Student: The target is a BolA-like protein from Bacillariophyta, the diatoms, possibly just one domain of it. The binder is a 94-residue minibinder.
Target sequence: MSEVADQVKQVCETNFAPVEFVECIDESDGCGAKLRLTIASDVFDKVPLIQRHRKVQKILNEAGLGMDQIHAITIKAWTIEQYRKKQAA
Starting binder sequence: SPLAYFESLVEDARETGDPQDAAQILASMIAVYRRLKAAGQSASSASGGLSEAMVERLARRLASVISLKELKRLAEENRKKGEEYADDWLKNNS

In silico complex, binder last:
């Protein structure tokens, strides 16, 4: 269980509220170096994918969870509508 | 790695089907590529680079969203956003 992954999840739940879904998976040996982050939120409505990623990275940096602690992060940032379509497929 | 990162974005843009997503991703890849090339790091993904061939391959995948001709035109229209993203990306990944 990764403390960094839990911190990333909590920071995203707070900053992109209300969220339909947030999941952060540690793909390293629990050291938090390699993460996969999924967020479903209406905060991303009408926001292009690149700008969603910029916003997520800025929020993580401001919380002290930047690339000095996280070596690699894959970000999936969906609107709630997009997320629900993926779940229905 | 910049290749893995942009591969993930390309897949997402193909799913959304939004030409603006595709255009901004291509503009961003080109901007990152140019910055890595200037720093001597564009030769391969294994060395932390992003080559011209990799950019071209990913651009062709984006062409499922909009024709390659239109994709290149829209990417040029989004060049400034691509440059801004590349600056942010390199600060966060260097």
């Amino acid at each position: 269980m990764s403390e960094v992954a839990d911190q990333v999840k909590q920071v995203c739940e707070t900053n992109f509220a209300p969220v339909e879904f947030v999941e952060c998976i540690d793909e390293s040996d629990g050291c938090g170096a390699k993460l996969r982050l999924t967020i479903a939120s209406d905060v991303f409505d009408k926001v292009p994918l690149i700008q969603r990623h910029r916003k997520v990275q800025k929020i993580l940096n401001e919380a002290g969870l930047g690339m000095d602690q996280i070596h690699a992060i894959t970000i999936k940032a969906w609107t709630i509508e997009q997320y629900r379509k993926k779940q229905a497929a | 790695s910049p290749l893995a990162y942009f591969e993930s974005l390309v897949e997402d843009a193909r799913e959304t089907g939004d030409p603006q997503d595709a255009a901004q991703i291509l503009a961003s890849m080109i901007a990152v590529y140019r910055r890595l090339k200037a720093a001597g790091q564009s030769a391969s993904s294994a060395s932390g680079g992003l080559s011209e061939a990799m950019v071209e391959r990913l651009a062709r995948r984006l062409a499922s969203v909009i024709s390659l001709k239109e994709l290149k035109r829209l990417a040029e229209e989004n060049r400034k956003k691509g440059e801004e993203y590349a600056d942010d990306w390199l600060k966060n990944n260097s």
Structures and outcomes here are all computed, not measured: each effect rests on how a structure prediction model scores the interface.

Student: The first variant carries two edits, I25R and E84Q. In the binder, Ile25 on helix 2 only grazes target Leu49 and Ile50, while Glu84 on helix 4 forms a salt bridge with target Arg54. Can this variant out-bind the starting design?

Tutor: No, it is predicted to fall far short, so the starting design remains the working design. The model settles on no reliable placement for the variant, so its contacts can't explain the drop. Losing a negative charge opposite Arg54 may contribute, but the two edits can't be separated.

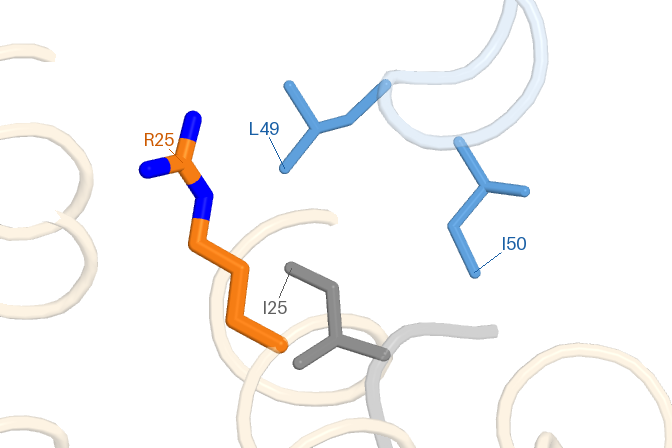
Close-up of I25R with target Leu49 and Ile50; the old side chain is gray, the new one orange and the target's residues blue. Only one of the repeated predictions is pictured each time, with dashes for its possible hydrogen bonds; some don't hold up in repeat predictions, and the text doesn't count them.

Student: Next come Y85E and D88E, both on binder helix 4. Tyr85 packs against target Ile50 and Arg54, and Asp88 has a salt bridge with Arg54. What change in predicted affinity results?

Tutor: Predicted affinity rises, and both edits join the working design. Glu85 still packs on Ile50 and now pairs with Arg54, while Glu88 trades its salt bridge for packing on that same arginine. The likely benefit is a negative charge at 85 facing a positive residue, though the edits were only tried together.

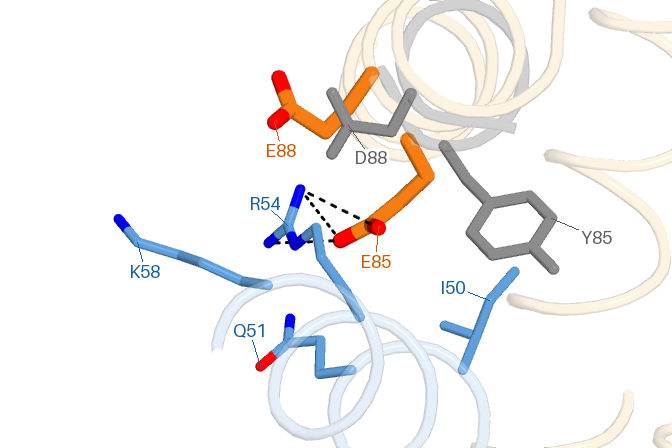
Close-up of Y85E and D88E with target Ile50, Gln51, Arg54 and Lys58.

Student: Now E15R, on binder helix 1. Glu15 makes a salt bridge with target Lys86. Stronger binder, weaker binder, or no change?

Tutor: No change, by prediction, and the edit isn't carried forward. Arg15 packs on target Trp78 and Lys86, but sets its positive charge close to that of Lys86. The added packing may offset the lost ion pair.

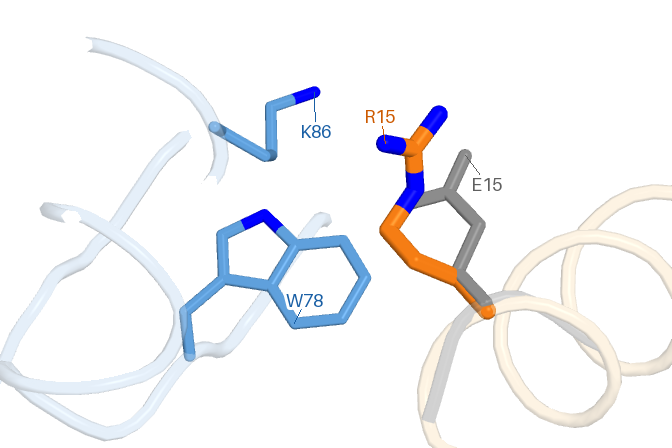
Close-up of E15R with target Trp78 and Lys86.

Student: The next variant combines L9R and E88L. Binder Leu9, on helix 1, packs against target Leu49, Ile50 and His53; Glu88 packs on Arg54. Can it out-bind the working design?

Tutor: No, the prediction puts it far behind, and the working design stands. Leu88 still packs on Arg54. Arg9 gives up its three packing partners for a hydrogen bond to the backbone of Ile75, and it lies near the like charge of Lys76. A charged side chain probably suits the Leu49 and Ile50 surface poorly, but the pair doesn't isolate that effect.

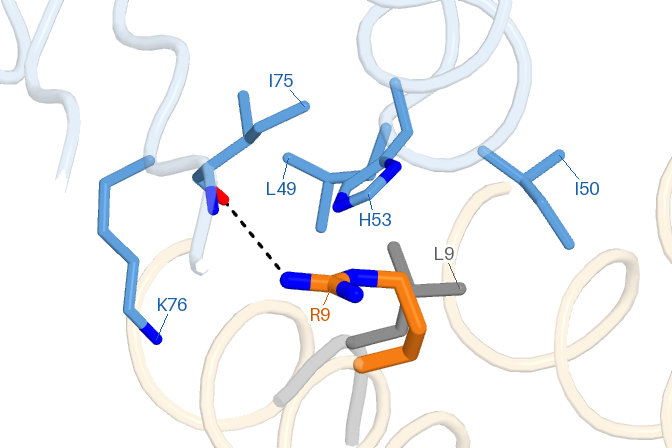
Close-up of L9R with target Leu49, Ile50, His53, Ile75 and Lys76.

Student: What about D12Y with A13L, again on binder helix 1? Asp12 packs on target Leu49, Lys76 and Trp78 and has a salt bridge with Lys76. Ala13 is only marginally in contact with Leu49. How does predicted affinity change?

Tutor: It falls sharply, and neither edit is kept. The model gives no trustworthy pose, so there are no new contacts to interpret. Both side chains are larger than the old ones, and D12Y also removes a negative charge near Lys76; either could matter.

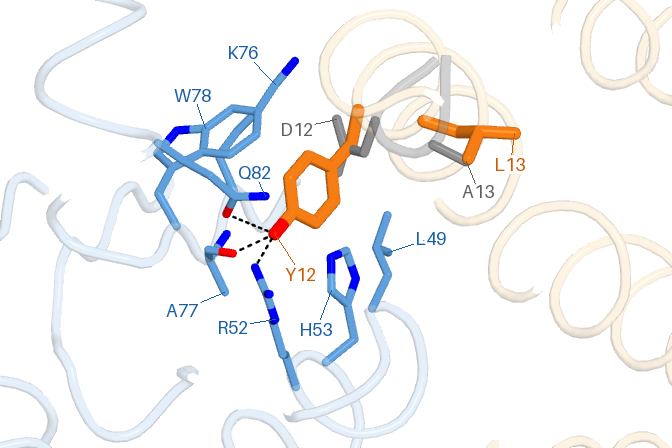
Close-up of D12Y and A13L with target Leu49, Arg52, His53, Lys76, Ala77, Trp78 and Gln82.

Student: Y5F is a single edit at the start of binder helix 1, where Tyr5 makes only slight contact with target Ile50 and His53. Stronger, weaker, or no change?

Tutor: Stronger binder, according to the prediction, so Phe5 enters the working design. It packs on Ile50, His53 and Gln57. Nearby, Ser8 gains a hydrogen bond to the backbone of Ile75, and Asp12 exchanges its Lys76 salt bridge for a hydrogen bond to the backbone of Ala77. Phe lacks Tyr's hydroxyl, and that less polar ring may sit better beside Ile50.

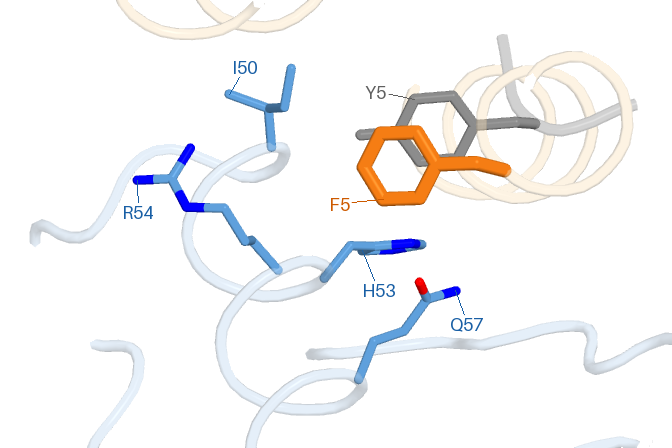
Close-up of Y5F with target Ile50, His53, Arg54 and Gln57.

Student: Then E11L and D12L together. Binder Glu11 has a salt bridge with target Arg36. Asp12 packs on Leu49, His53 and Lys76, and hydrogen-bonds to His53, Trp78 and the backbone of Ala77. Can this variant out-bind the working design?

Tutor: No, it is predicted to do far worse, and the working design is unchanged. Leu11 has little more than a brush with Thr74. Leu12 packs on Leu49, Ala77 and Trp78 but makes none of Asp12's hydrogen bonds. Nonpolar side chains can't replace those polar contacts, a plausible cause, though the blame can't be divided between the edits.

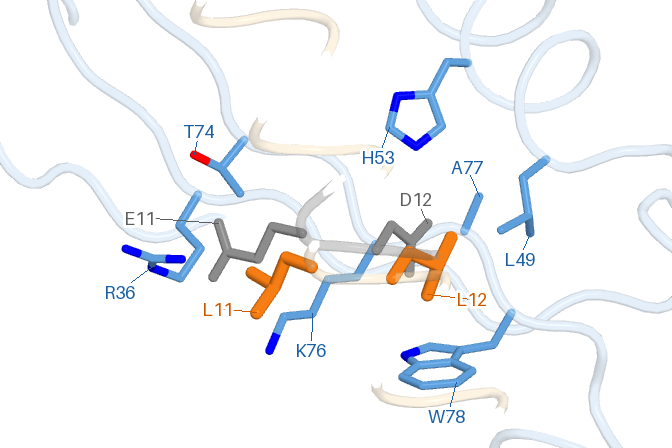
Close-up of D12L and E11L with target Arg36, Leu49, His53, Thr74, Lys76, Ala77 and Trp78.

Student: Position 11 changes again in E11Q, paired with N92D on helix 4. Glu11 still has its salt bridge with Arg36, and Asn92 sits at the edge of contact with Arg54. Describe the change in predicted affinity.

Tutor: Predicted affinity rises, and both edits are carried forward. Gln11 loses the ion pair and comes only lightly near Thr74, while Asp92 forms a salt bridge with Arg54, as does Glu88 now. The new negative charge beside Arg54 is the likelier source of the gain, but no variant tests either edit alone.

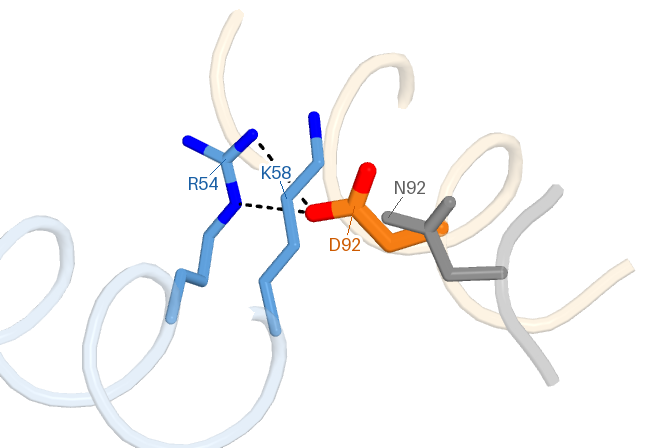
Close-up of N92D with target Arg54 and Lys58.

Student: Q24L is next, on binder helix 2. Gln24 has faint contact with target Pro48 and Ile50. Which bin: stronger, weaker, or no change?

Tutor: Stronger binder, the model predicts, and Leu24 joins the working design. It packs firmly on both Pro48 and Ile50. A nonpolar side chain plausibly suits these nonpolar neighbors better than a polar amide does.

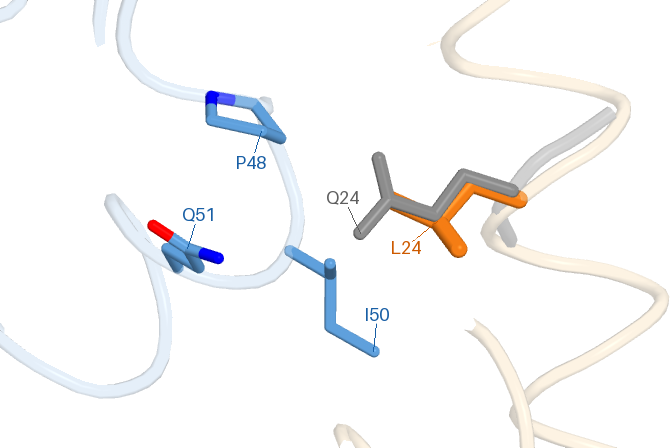
Close-up of Q24L with target Pro48, Ile50 and Gln51.

Student: L9K and D12N come as a pair. Leu9 packs on target Leu49, Ile50 and His53; Asp12 has the packing and hydrogen bonds described before E11L and D12L. Can the pair out-bind the working design?

Tutor: No, it is predicted to fall well short, so neither edit stays. Lys9 no longer packs on Leu49, and Asn12 loses its hydrogen bond to Trp78. Phe5 also loses its packing on Ile50, His53 and Arg54. The pair adds a positive charge and removes a negative one near Lys76, which may be unfavorable, but the two effects are entangled.

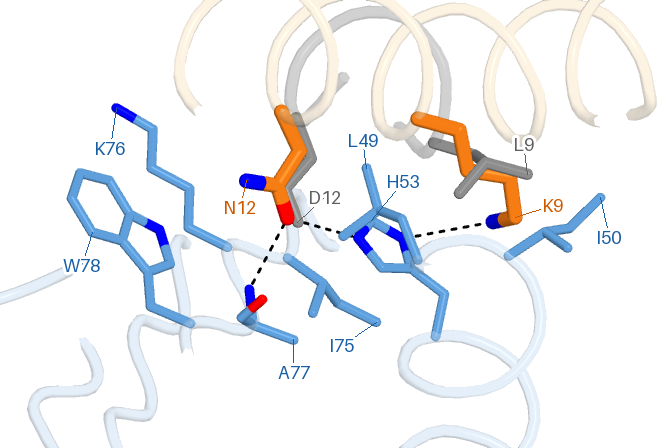
Close-up of D12N and L9K with target Leu49, Ile50, His53, Ile75, Lys76, Ala77 and Trp78.

Student: On binder helix 2, D21E is combined with L24I. Asp21 packs on target Leu49 and hydrogen-bonds to its backbone; Leu24 packs on Pro48 and Ile50. What happens to predicted affinity?

Tutor: It falls, and the working design stays put. Glu21 keeps both of Asp21's contacts and adds packing on Pro48, whereas Ile24 has no steady contact with the target. That makes the lost packing at 24 the likelier problem, without proving it.

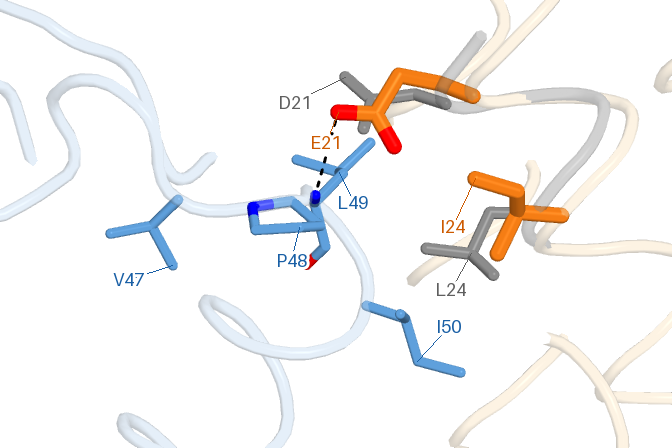
Close-up of D21E and L24I with target Val47, Pro48, Leu49 and Ile50.

Student: Now L9D with D92E. Leu9 has the same three packing partners, and Asp92 has its salt bridge with Arg54. Stronger, weaker, or no change?

Tutor: Weaker binder, by a large predicted margin, so both edits are dropped. Asp9 merely skims Leu49, Ile50 and His53, and Glu92 has only loose contact with Arg54 and Lys58. Asp12 and Glu15 gain salt bridges with Lys76 and Lys86, evidently without making up the loss. A small charged side chain is probably a poor substitute for Leu9's packing, though D92E may also contribute.

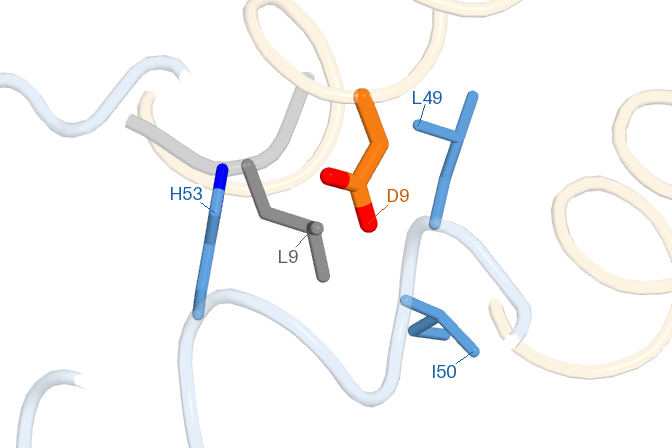
Close-up of L9D with target Leu49, Ile50 and His53.

Student: F5W arrives with D21E. Phe5 packs on target Ile50, His53, Arg54 and Gln57, and Asp21 has its contacts with Leu49. Can this variant out-bind the working design?

Tutor: No, it is predicted to lag far behind, and the working design holds. Trp5 keeps His53 and Arg54 but loses Ile50 and Gln57, and Glu88 loses its salt bridge with Arg54. Glu21 again keeps the Leu49 contacts. The bulkier Trp may fit this spot less well, but D21E can't be cleared.

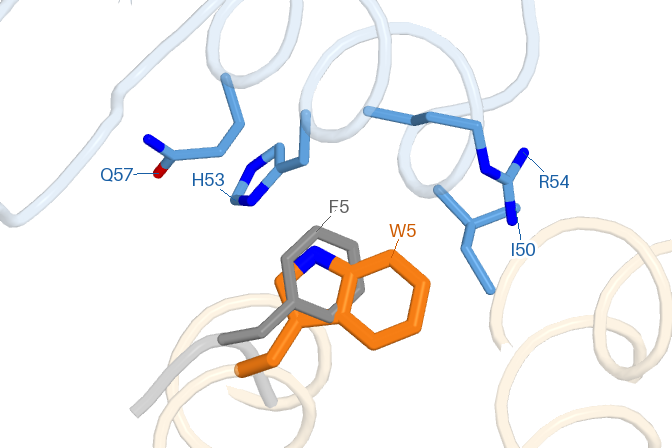
Close-up of F5W with target Ile50, His53, Arg54 and Gln57.

Student: S8L is a lone edit on binder helix 1. Ser8 hydrogen-bonds to the backbone of target Ile75. Describe the effect on predicted affinity.

Tutor: Predicted affinity falls, so Ser8 remains. Leu8 packs on Ile73 instead, but its nonpolar side chain can't form the hydrogen bond, which probably costs more than the packing returns.

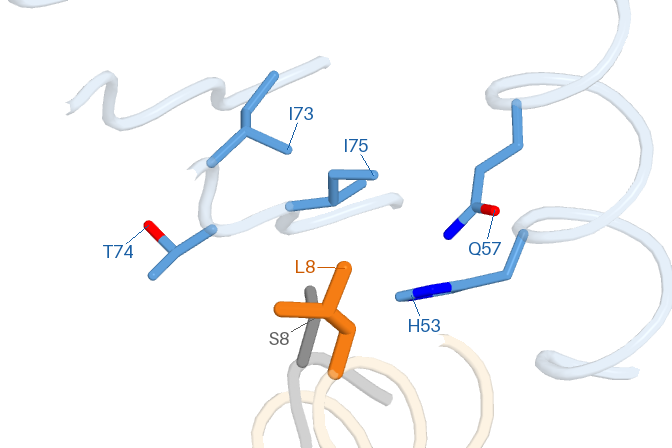
Close-up of S8L with target His53, Gln57, Ile73, Thr74 and Ile75.

Student: Back to position 15 with E15L. Glu15 now packs on target Lys76 and Trp78 and forms a salt bridge with Lys76, while its backbone hydrogen-bonds to Lys86. Which bin?

Tutor: No change, in the model's estimate, and Glu15 stays. Leu15 keeps the packing and the backbone hydrogen bond, losing only the salt bridge. That charge pair seems to add little here, in keeping with the result for E15R.

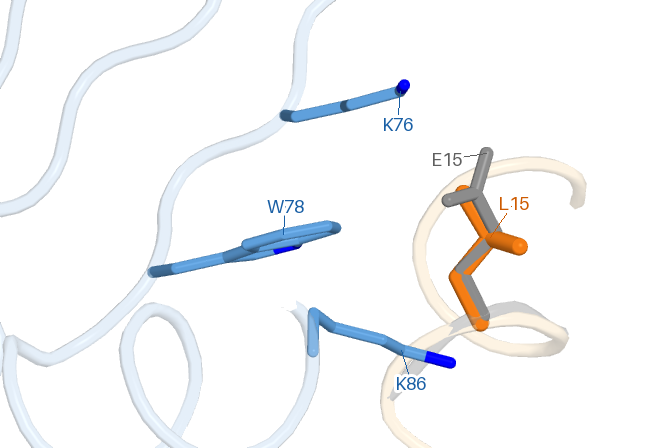
Close-up of E15L with target Lys76, Trp78 and Lys86.

Student: L9Y and D21M are next. Leu9 packs on Leu49, Ile50 and His53; Asp21 packs on Leu49 and hydrogen-bonds to its backbone. Can they out-bind the working design?

Tutor: No, they are predicted to be far weaker, and neither is kept. With no dependable pose, the contacts offer no explanation. Tyr is larger than Leu, and Met lacks Asp's charge; either change might be harmful.

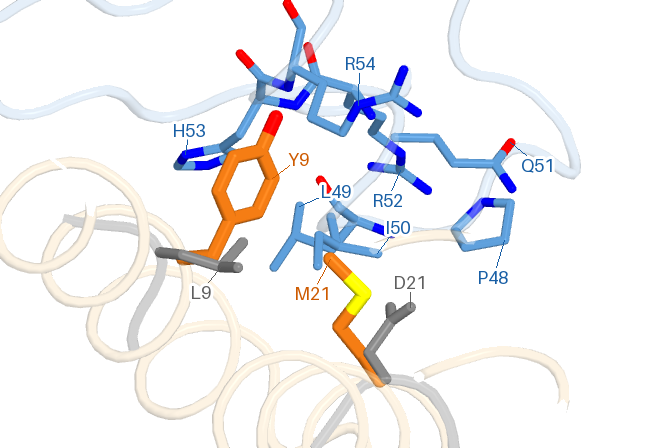
Close-up of L9Y and D21M, the variant laid onto the earlier design's pose, with target Pro48, Leu49, Ile50, Gln51, Arg52, His53 and Arg54.

Student: D12N now appears alone. Asp12 packs on Leu49, His53 and Lys76, and hydrogen-bonds to His53, Trp78 and the backbone of Ala77. How does predicted affinity respond?

Tutor: It falls steeply, and Asp12 stays. Asn12 keeps Leu49 and the hydrogen bonds to His53 and Trp78, but loses its other contacts; Glu15 and Thr16 also lose packing on Trp78. Asn is close to Asp in size, so the missing negative charge near Lys76 is a reasonable suspect.

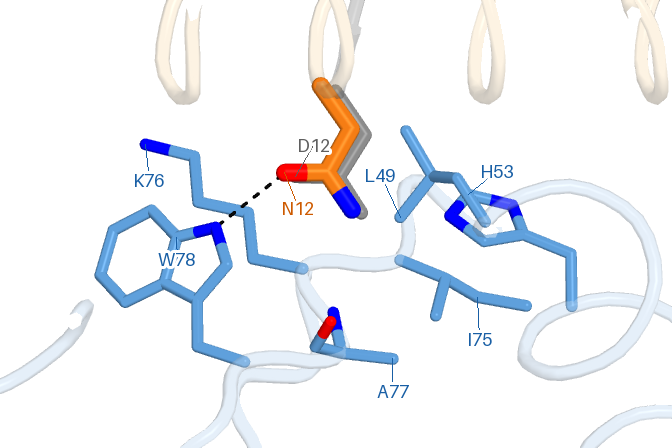
Close-up of D12N with target Leu49, His53, Ile75, Lys76, Ala77 and Trp78.

Student: Which design is the overall best, then?

Tutor: The one carrying Y5F, E11Q, Q24L, Y85E, D88E and N92D. Its predicted improvement over the start is large.
Final binder sequence: SPLAFFESLVQDARETGDPQDAALILASMIAVYRRLKAAGQSASSASGGLSEAMVERLARRLASVISLKELKRLAEENRKKGEEEADEWLKDNS

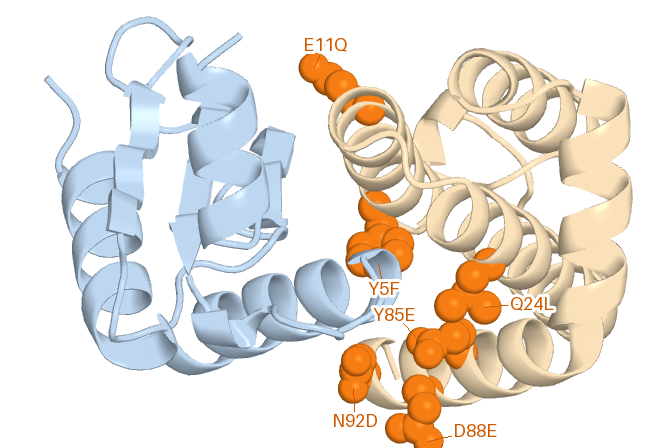
The whole final complex, target pale blue and binder pale orange, with the side chains that differ from the start as orange spheres.

Student: What does this target want from a binder?

Tutor: The predictions favor a nonpolar patch flanked by well-placed acids. Around target Ile50, that means Phe at 5, Leu at 9 and Leu at 24. Arg, Lys, Asp and Tyr at 9 all came with large predicted losses, though always alongside another edit. Trp at 5 and Ile at 24 also look unpromising, with the same caveat.

Asp12 is the clearest polar requirement: even Asn alone is predicted to cost a great deal. Ser8 is worth keeping for its hydrogen bond to the backbone of Ile75. Around Arg54, the predictions favor acids at 85, 88 and 92, though their separate contributions are unknown.

Position 15 is tolerant, since Glu, Arg and Leu come out about even. Asp21 contacts Leu49, but its replacements were never tested alone, so keeping it is the cautious choice. Above all, avoid putting charge into the nonpolar patch or trading Asp12 for a neutral side chain.